# Substitutions in an antibody Fv against an SRPBCC family protein

Our target is an SRPBCC family protein from the Terrabacteria group: MAGFTLTEWIPRAPHEVFDFITTPGNAPTVMESVQSMVQTTDGPIGVGTRFRETRLMRGKQEHADLEVVDFEANALYAVKNVTEGFVTVYRYSFRPEADGTRVDLVCEVTTSGAKRLMLPLVVAAVKKEDGDHLVKLKQALQT

Our starting Fv, numbered sequentially along each chain: VH: QVQLVQSGAEVKKPGASVKVSCKAFGYTFTDYFYHWVRQAPGQGLEWVGWIIPKFGSTNYAQKFQGRVTMTRDTSISTAYMELSRLRSDDTAVYYCARNELTRLAFDIWGQGTMVTVSS VL: DIQMTQSPSSVSASVGDRVTIACRASESIGNYLNWYQQRPGKAPQLLIYAASKLASGVPSRFSGSGSGTDFTLTINSLQPEDFATYYCQQYEDVPLTFGGGTKLEIK

Predicted structure:
């Protein structure tokens, strides 16, 4: 398995943290390179919901399509991207801890064939881009 | 400007070794990995192997296993390919090429290094 | 090893012509196929990746198609700068392998 994990304690109730991170309009405040995240499917967020994420990468816009693959209100949230044969899944878990919420993020990257030899470099790139994600989430919820 | 610049042409005798360099400019060298591809005069392209500079890991075509060594010096953004026990059919232009992570394609090529093996 | 066979080995054509070049893999490679153009005396340049996707800056007269074992590069309305050698290359498995090339010559 190729990937990384993040963990952060946030002094907010689980529903507050969950609602914040599952609101696509908040994505730019918690992921520095994200310009927008727009839901492309109709209806409330749940498994099968899709988003178009736009990032500014070295002056060039890059688009990614995301799909929600796990959703349990106030507890679990997972989104998947498939780009150029690489599958990236972010899995969040939210649990009460003291007077706040323990948030765990597991990032997994998978692929097939010769591209598997690239996984360490791909994981390093994703972590470089998003490794401070939960710190930024905590900061955003403290205002 | 994003580019790869290779060392100059080499003339070698059979049995010798050659080390070709490939220096990256205009971007972070260790964010990518690099292929070496050769082309004998009038012939097609042949993959020699790759190196991932961040980790130093390599993969060589079986034909070259035991004779090729790919290394790098991250402090000067440079990849190297050394080919030993040269023979006349190793005469070729040797290219380095960058692999674009998100596209899985060779998007930037060096200018090539002619290696001539003759007695 | 996955063997890549290109045909024809050469083709003569005129400016404005439509040309197709075939590439066949010895086993299924999905869509993990690239096309390169090499002008005389120059390094190769990426044209097509993932069988059908145009690389940045590549004119729309180039197109790629196919999946599995059979792939085609098509050049519509040839221009003088298109007279070059074209290579396919698979990246399904190591070693990465190229086709033997197709030389496109002016008629």
């Amino acid at each position: 398995m190729a990937g990384f994990t993040l963990t952060e304690w946030i002094p907010r109730a689980p529903h507050e943290v969950f609602d914040f991170i599952t609101t696509p309009g908040n994505a730019p405040t918690v992921m520095e390179s994200v310009q927008s995240m727009v839901q492309t499917t109709d209806g409330p967020i749940g498994v099968g919901t899709r988003f178009r994420e736009t990032r500014l990468m070295r002056g060039k816009q890059e688009h990614a399509d995301l799909e929600v693959v796990d959703f349990e209100a106030n507890a679990l949230y997972a989104v998947k991207n498939v780009t150029e044969g690489f599958v990236t899944v972010y899995r969040y878990s939210f649990r009460p801890e003291a007077d706040g919420t323990r948030v765990d993020l597991v990032c997994e990257v998978t692929t097939s064939g010769a591209k598997r030899l690239m996984l360490p470099l791909v994981v390093a790139a994703v972590k470089k881009e998003d490794g401070d994600h939960l710190v930024k989430l905590k900061q955003a919820l403290q205002t | 400007q994003v580019q790869l610049v290779q060392s100059g042409a080499e003339v070698k005798k059979p049995g010798a070794s050659v080390k070709v360099s490939c220096k990256a400019f205009g971007y972070t060298f260790t964010d990518y990995f690099y292929h070496w591809v050769r082309q004998a005069p009038g012939q097609g392209l042949e993959w020699v192997g790759w190196i991932i500079p961040k980790f130093g890991s390599t993969n060589y075509a079986q034909k070259f296993q035991g004779r090729v060594t790919m290394t790098r010096d991250t402090s000067i953004s440079t990849a190297y390919m050394e080919l030993s026990r040269l023979r006349s059919d190793d005469t070729a232009v040797y290219y380095c090429a960058r692999n674009e992570l998100t596209r899985l394609a060779f998007d930037i090529w060096g200018q090539g290094t002619m290696v001539t093996v003759s007695s | 090893d996955i063997q890549m066979t290109q045909s024809p080995s050469s083709v003569s054509a005129s400016v404005g012509d439509r040309v197709t070049i075939a590439c066949r893999a010895s086993e299924s490679i999905g869509n993990y196929l690239n096309w390169y153009q090499q002008r005389p005396g120059k390094a190769p340049q990426l044209l097509i990746y993932a069988a059908s996707k145009l690389a940045s800056g590549v004119p729309s007269r180039f197109s790629g198609s196919g999946s599995g074992t059979d792939f085609t590069l098509t050049i519509n309305s040839l221009q003088p700068e298109d007279f070059a050698t074209y290579y396919c290359q698979q990246y399904e498995d190591v070693p990465l392998t190229f086709g033997g090339g197709t030389k496109l010559e002016i008629k």

Every structure and every shift in binding here is a computed prediction, unconfirmed by measurement.

## Light E92W/D93Y

We begin by making two acidic CDR-L3 residues aromatic. The starting design, our reference, has no reliable pose, so their contacts are unknown. The predicted consequence is weakened binding. The mutant cannot be placed reliably either, which leaves no structural explanation.

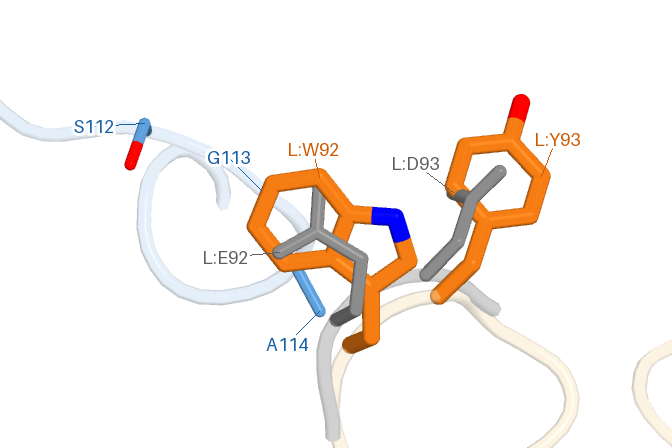
Light E92W/D93Y near target S112, G113 and A114, with old side chains gray, new ones orange and target residues blue. Only one of the repeated predictions is pictured each time, with dashes for its possible hydrogen bonds; the description keeps to bonds found in a majority of the models.

## Heavy K54M/N99Y

Back on the starting design, we remove a CDR-H2 charge and enlarge a CDR-H3 residue. With these substitutions, affinity will probably decrease. The pose remains uncertain, and we keep neither.

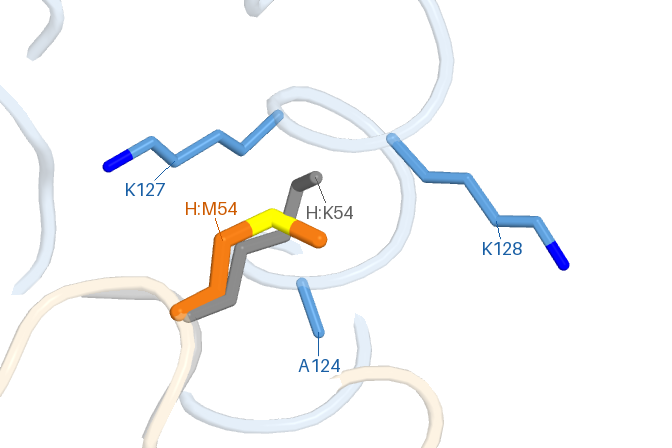
Heavy K54M near target A124, K127 and K128, with the old binder laid onto the new pose.

## Heavy N99Q/L101A

Within CDR-H3, we lengthen an amide and trim a leucine. This mutant gives a predicted affinity loss. Again there are no trustworthy contacts to interpret, and the reference stands.

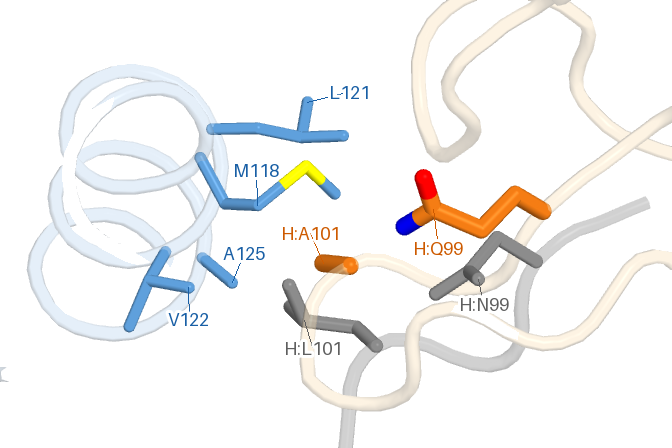
Heavy N99Q/L101A near target M118, L121, V122 and A125.

## Heavy F33G

Now we remove an aromatic side chain from CDR-H1, its partners unknown. The predicted consequence is greatly strengthened binding, and this becomes the reference. A credible pose appears, with heavy G33 just grazing L121 on a target helix. Plausibly, the ring was obstructing that helix's approach.

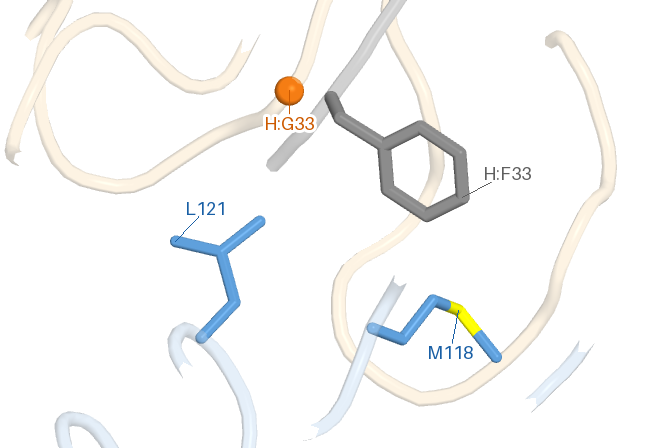
Heavy F33G beside target M118 and L121.

## Light D93S

Light D93, in CDR-L3, only brushes target A114. With serine there, affinity will probably stay put. Serine makes the same glancing contact, suggesting this position matters little. A salt bridge appears between light K53 and target E84, but we keep the reference.

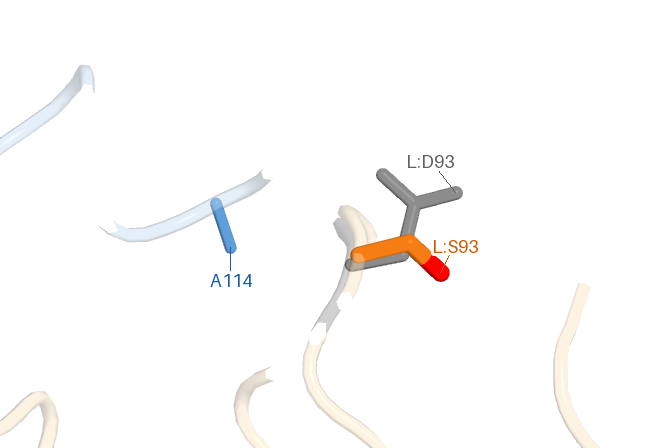
Light D93S beside target A114.

## Heavy R103Q/light Y91A

Heavy R103, in CDR-H3, lies against target E84 and forms a salt bridge with it, while light Y91, in CDR-L3, rests on target K115. Replacing both gives a predicted affinity loss. Glutamine offers E84 a hydrogen bond, and alanine merely skims target A114. The lost bridge and packing probably outweigh gains elsewhere, including a bridge from heavy D31 to target R58.

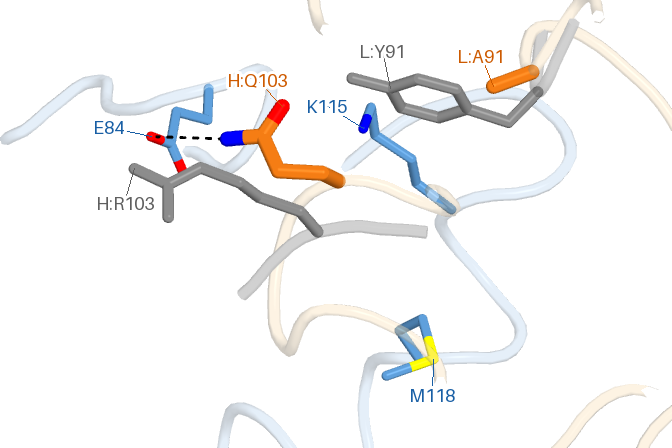
Heavy R103Q/light Y91A with target E84, K115 and M118.

## Heavy G33N/L104D

Heavy G33 grazes target L121, and heavy L104, in CDR-H3, nestles among target A114, K115 and M118. We make both polar. The predicted consequence is greatly weakened binding, with no dependable pose. Burying a charge could be costly, as could refilling position 33; we cannot separate the two.

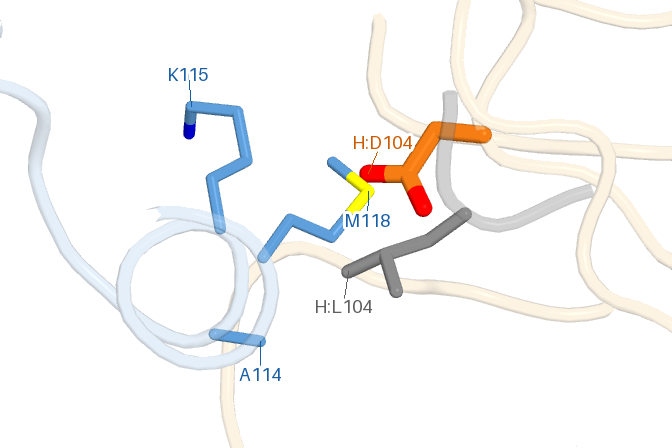
Heavy L104D, laid onto the earlier design's pose, near target A114, K115 and M118.

## Heavy G33I

What if that glycine beside target L121 alone becomes isoleucine? Affinity will probably decrease. Isoleucine does contact target M118 and L121, but heavy W50, heavy I52 and light V94 lose their packing on target M118, P120 and A114, respectively. As with phenylalanine, bulk here seems to disturb the wider fit, so glycine stays.

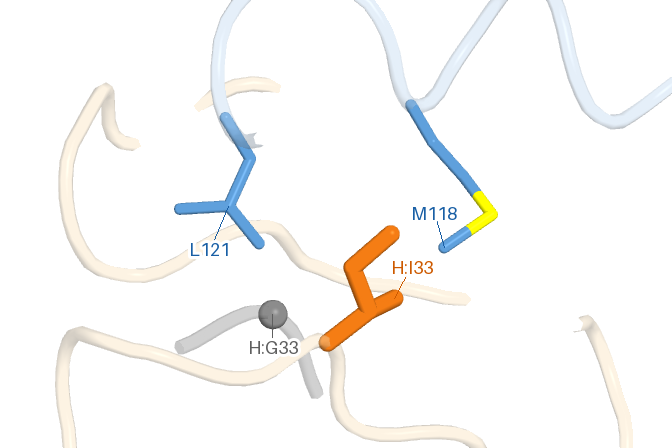
Heavy G33I beside target M118 and L121.

## Heavy T102Y/light D93S

Heavy T102, in CDR-H3, only just reaches target E84, F86 and M118, and light D93 brushes target A114. This mutant gives a predicted affinity gain, and both substitutions enter the reference. Tyrosine settles against target E84, F86 and V122, while heavy W50 gains target L121 and light K53 bridges to E84. The serine still only brushes A114 and was neutral alone, so the tyrosine's greater reach probably deserves the credit.

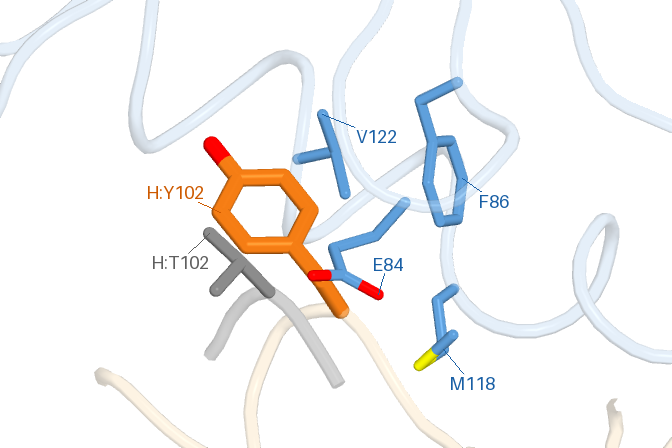
Heavy T102Y with target E84, F86, M118 and V122.

## Light Y32R/Y91M

Light Y32, in CDR-L1, leans on target K115, and light Y91 now just skims target A114 and K115. The predicted consequence of replacing both rings is weakened binding. Arginine finds no lasting partner, methionine grazes A114, and light V94 loses its packing there. A positive charge may be unwelcome beside the target's lysine.

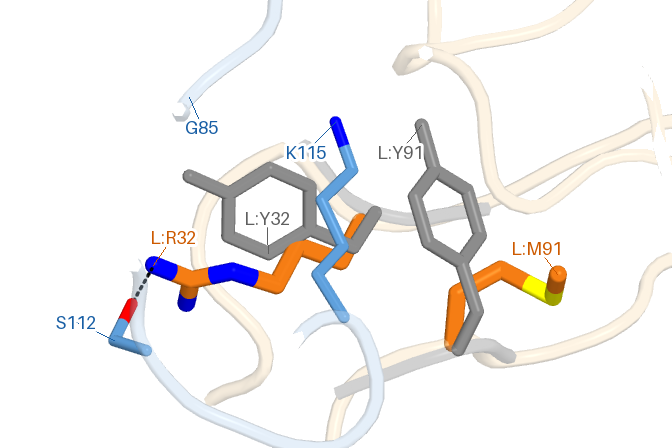
Light Y32R/Y91M near target G85, S112 and K115.

## Light S93F/V94M

In CDR-L3, light S93 brushes target A114, and light V94 sits against target A114 and L117. If we enlarge both, affinity will probably hold steady. Both keep their contacts, so this edge seems tolerant. Elsewhere, light E92 gains a bridge to target K115 and some heavy-chain packing shifts. The reference is unchanged.

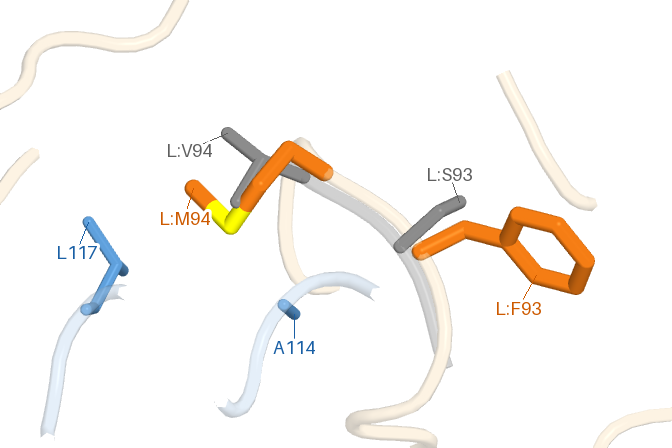
Light S93F/V94M beside target A114 and L117.

## Heavy F55W/L104I

Heavy F55, in CDR-H2, covers target P120, and heavy L104 meets target A114 and M118. These conservative substitutions give a predicted affinity loss. Tryptophan adds target L121 and isoleucine adds target K115, yet heavy I52, K54 and Y102 each lose a packing partner. The new shapes may dislodge their neighbours.

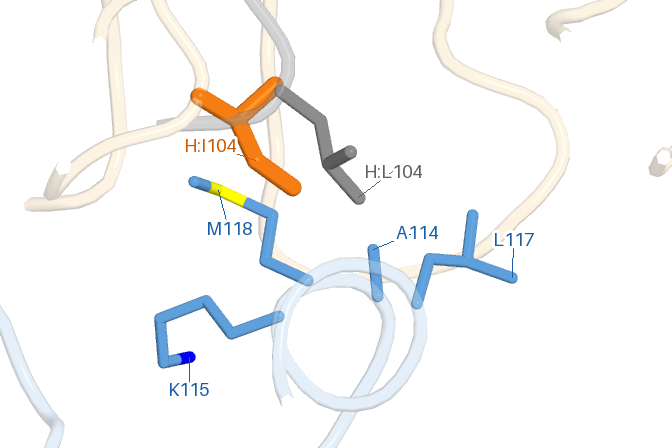
Heavy L104I among target A114, K115, L117 and M118.

## Heavy N99Q/light Y32D

Heavy N99 lightly touches target M118, and light Y32 leans on target K115. The predicted consequence of this pair is weakened binding. Locally it looks attractive: glutamine presses on M118 and aspartate forms a salt bridge with K115. But heavy W50, heavy I52 and light V94 all lose helix contacts, which may cost more.

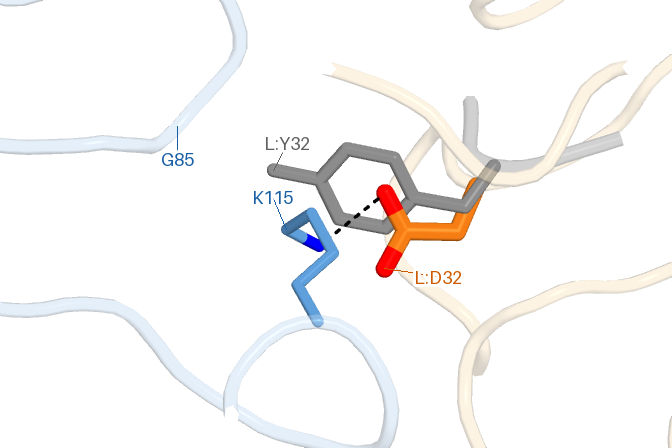
Light Y32D near target G85 and K115.

## Heavy I52L/S57D

In CDR-H2, heavy I52 rests on target P120 and L121, while heavy S57 has no consistent partner. With both substituted, affinity will probably increase, and we adopt this as the reference. Leucine also reaches target M118, and aspartate grazes P120. Heavy K54, L101 and Y102 gain packing, although heavy W50 leaves L121 and the light K53 bridge goes. A snugger fit is plausible, but neither substitution is tested alone.

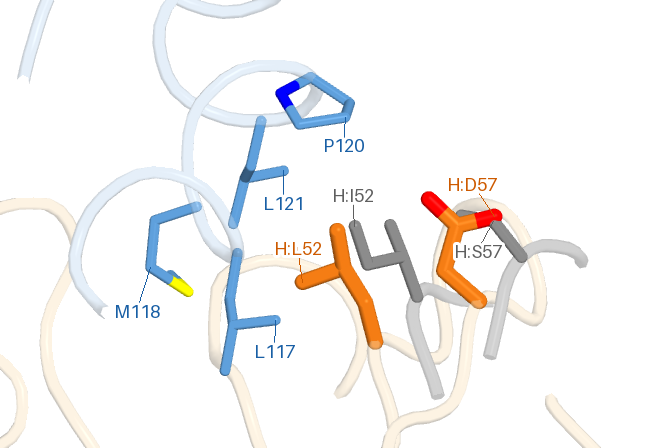
Heavy I52L/S57D with target L117, M118, P120 and L121.

## Heavy L101F/light S93M

Heavy L101 lies against target L121 and V122, and light S93 brushes target A114. Enlarging both gives a predicted affinity loss. Methionine adds no contact. Phenylalanine extends to target A125, but heavy L52 loses target M118 and heavy K54 loses L121. Crowding is possible, though we cannot assign it to one substitution.

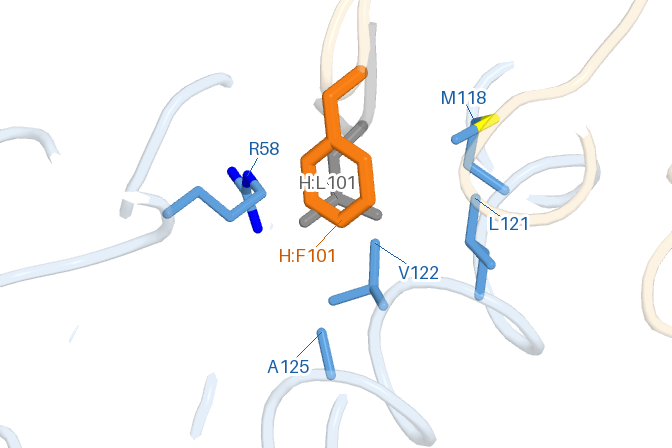
Heavy L101F near target R58, M118, L121, V122 and A125.

## Heavy W50F/light Y32H

Heavy W50, in CDR-H2, covers target L117 and M118, and light Y32 leans on target K115. The predicted consequence of shrinking both rings is preserved binding. Both keep their partners, and histidine adds a hydrogen bond to K115. Smaller aromatics apparently suffice, but the reference stays.

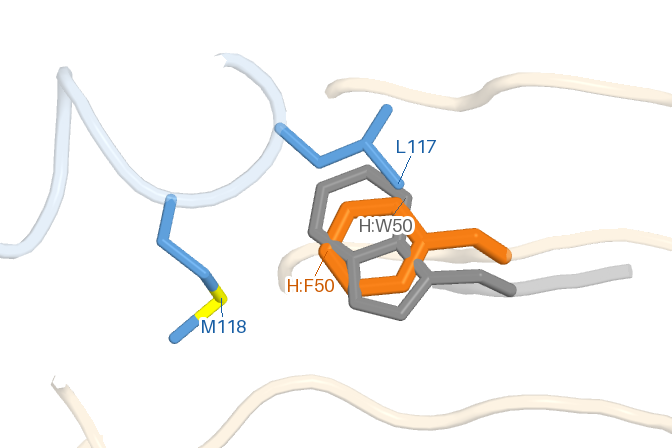
Heavy W50F beside target L117 and M118.

## Heavy N99L/R103V

Heavy N99 now presses on target M118, and heavy R103 pairs with target E84. If both turn hydrophobic, affinity will probably decrease. Each still touches its partner, but valine cannot form a salt bridge, and heavy L52 and light V94 each lose a helix contact. A returning bridge from light K53 to E84 seems insufficient compensation.

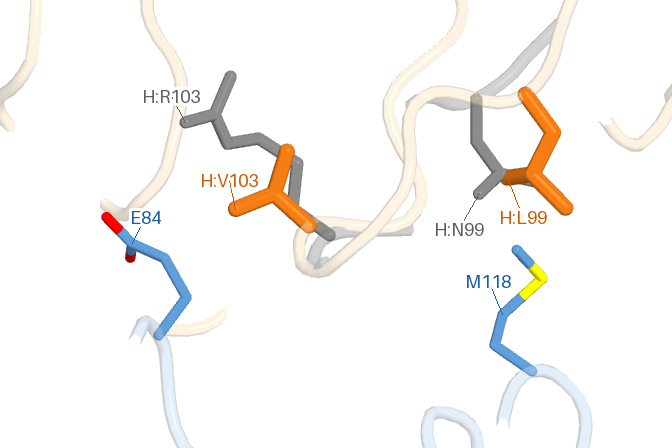
Heavy N99L/R103V with target E84 and M118.

## What this target wants

Our best design carries heavy F33G/I52L/S57D/T102Y and light D93S. It has a confidently modelled interface and is predicted to bind far better than the start.

Its sequence: VH: QVQLVQSGAEVKKPGASVKVSCKAFGYTFTDYGYHWVRQAPGQGLEWVGWILPKFGDTNYAQKFQGRVTMTRDTSISTAYMELSRLRSDDTAVYYCARNELYRLAFDIWGQGTMVTVSS VL: DIQMTQSPSSVSASVGDRVTIACRASESIGNYLNWYQQRPGKAPQLLIYAASKLASGVPSRFSGSGSGTDFTLTINSLQPEDFATYYCQQYESVPLTFGGGTKLEIK

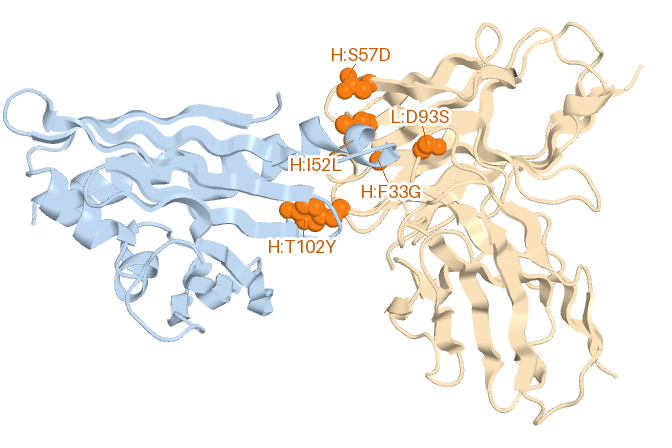
The final complex, with the target pale blue, the binder pale orange and side chains that differ from the start as orange spheres.

The predictions favor a close, largely hydrophobic fit along the target's helical stretch from A114 to A125. Heavy W50, L52, F55, L101 and L104 and light V94 supply it, supported by heavy K54, N59 and N99. The clearest preference is for glycine at heavy 33, apparently to leave room for the helix.

Beside the helix, they favor tyrosine at heavy 102, spanning target T83, E84, F86 and V122, and arginine at heavy 103, facing E84. Target K115 seems best served by aromatic rings at light 32 and 91, while light E92 makes a backbone-to-backbone hydrogen bond with target A114. Light 93 appears permissive.

The predictions argue against bulk at heavy 33 and, on evidence from paired substitutions, against charge at heavy 104 or light 32 and larger residues at heavy 99 or 101. Here, a contact gained by one side chain often comes with contacts lost by its neighbours, so judge each substitution across the whole interface.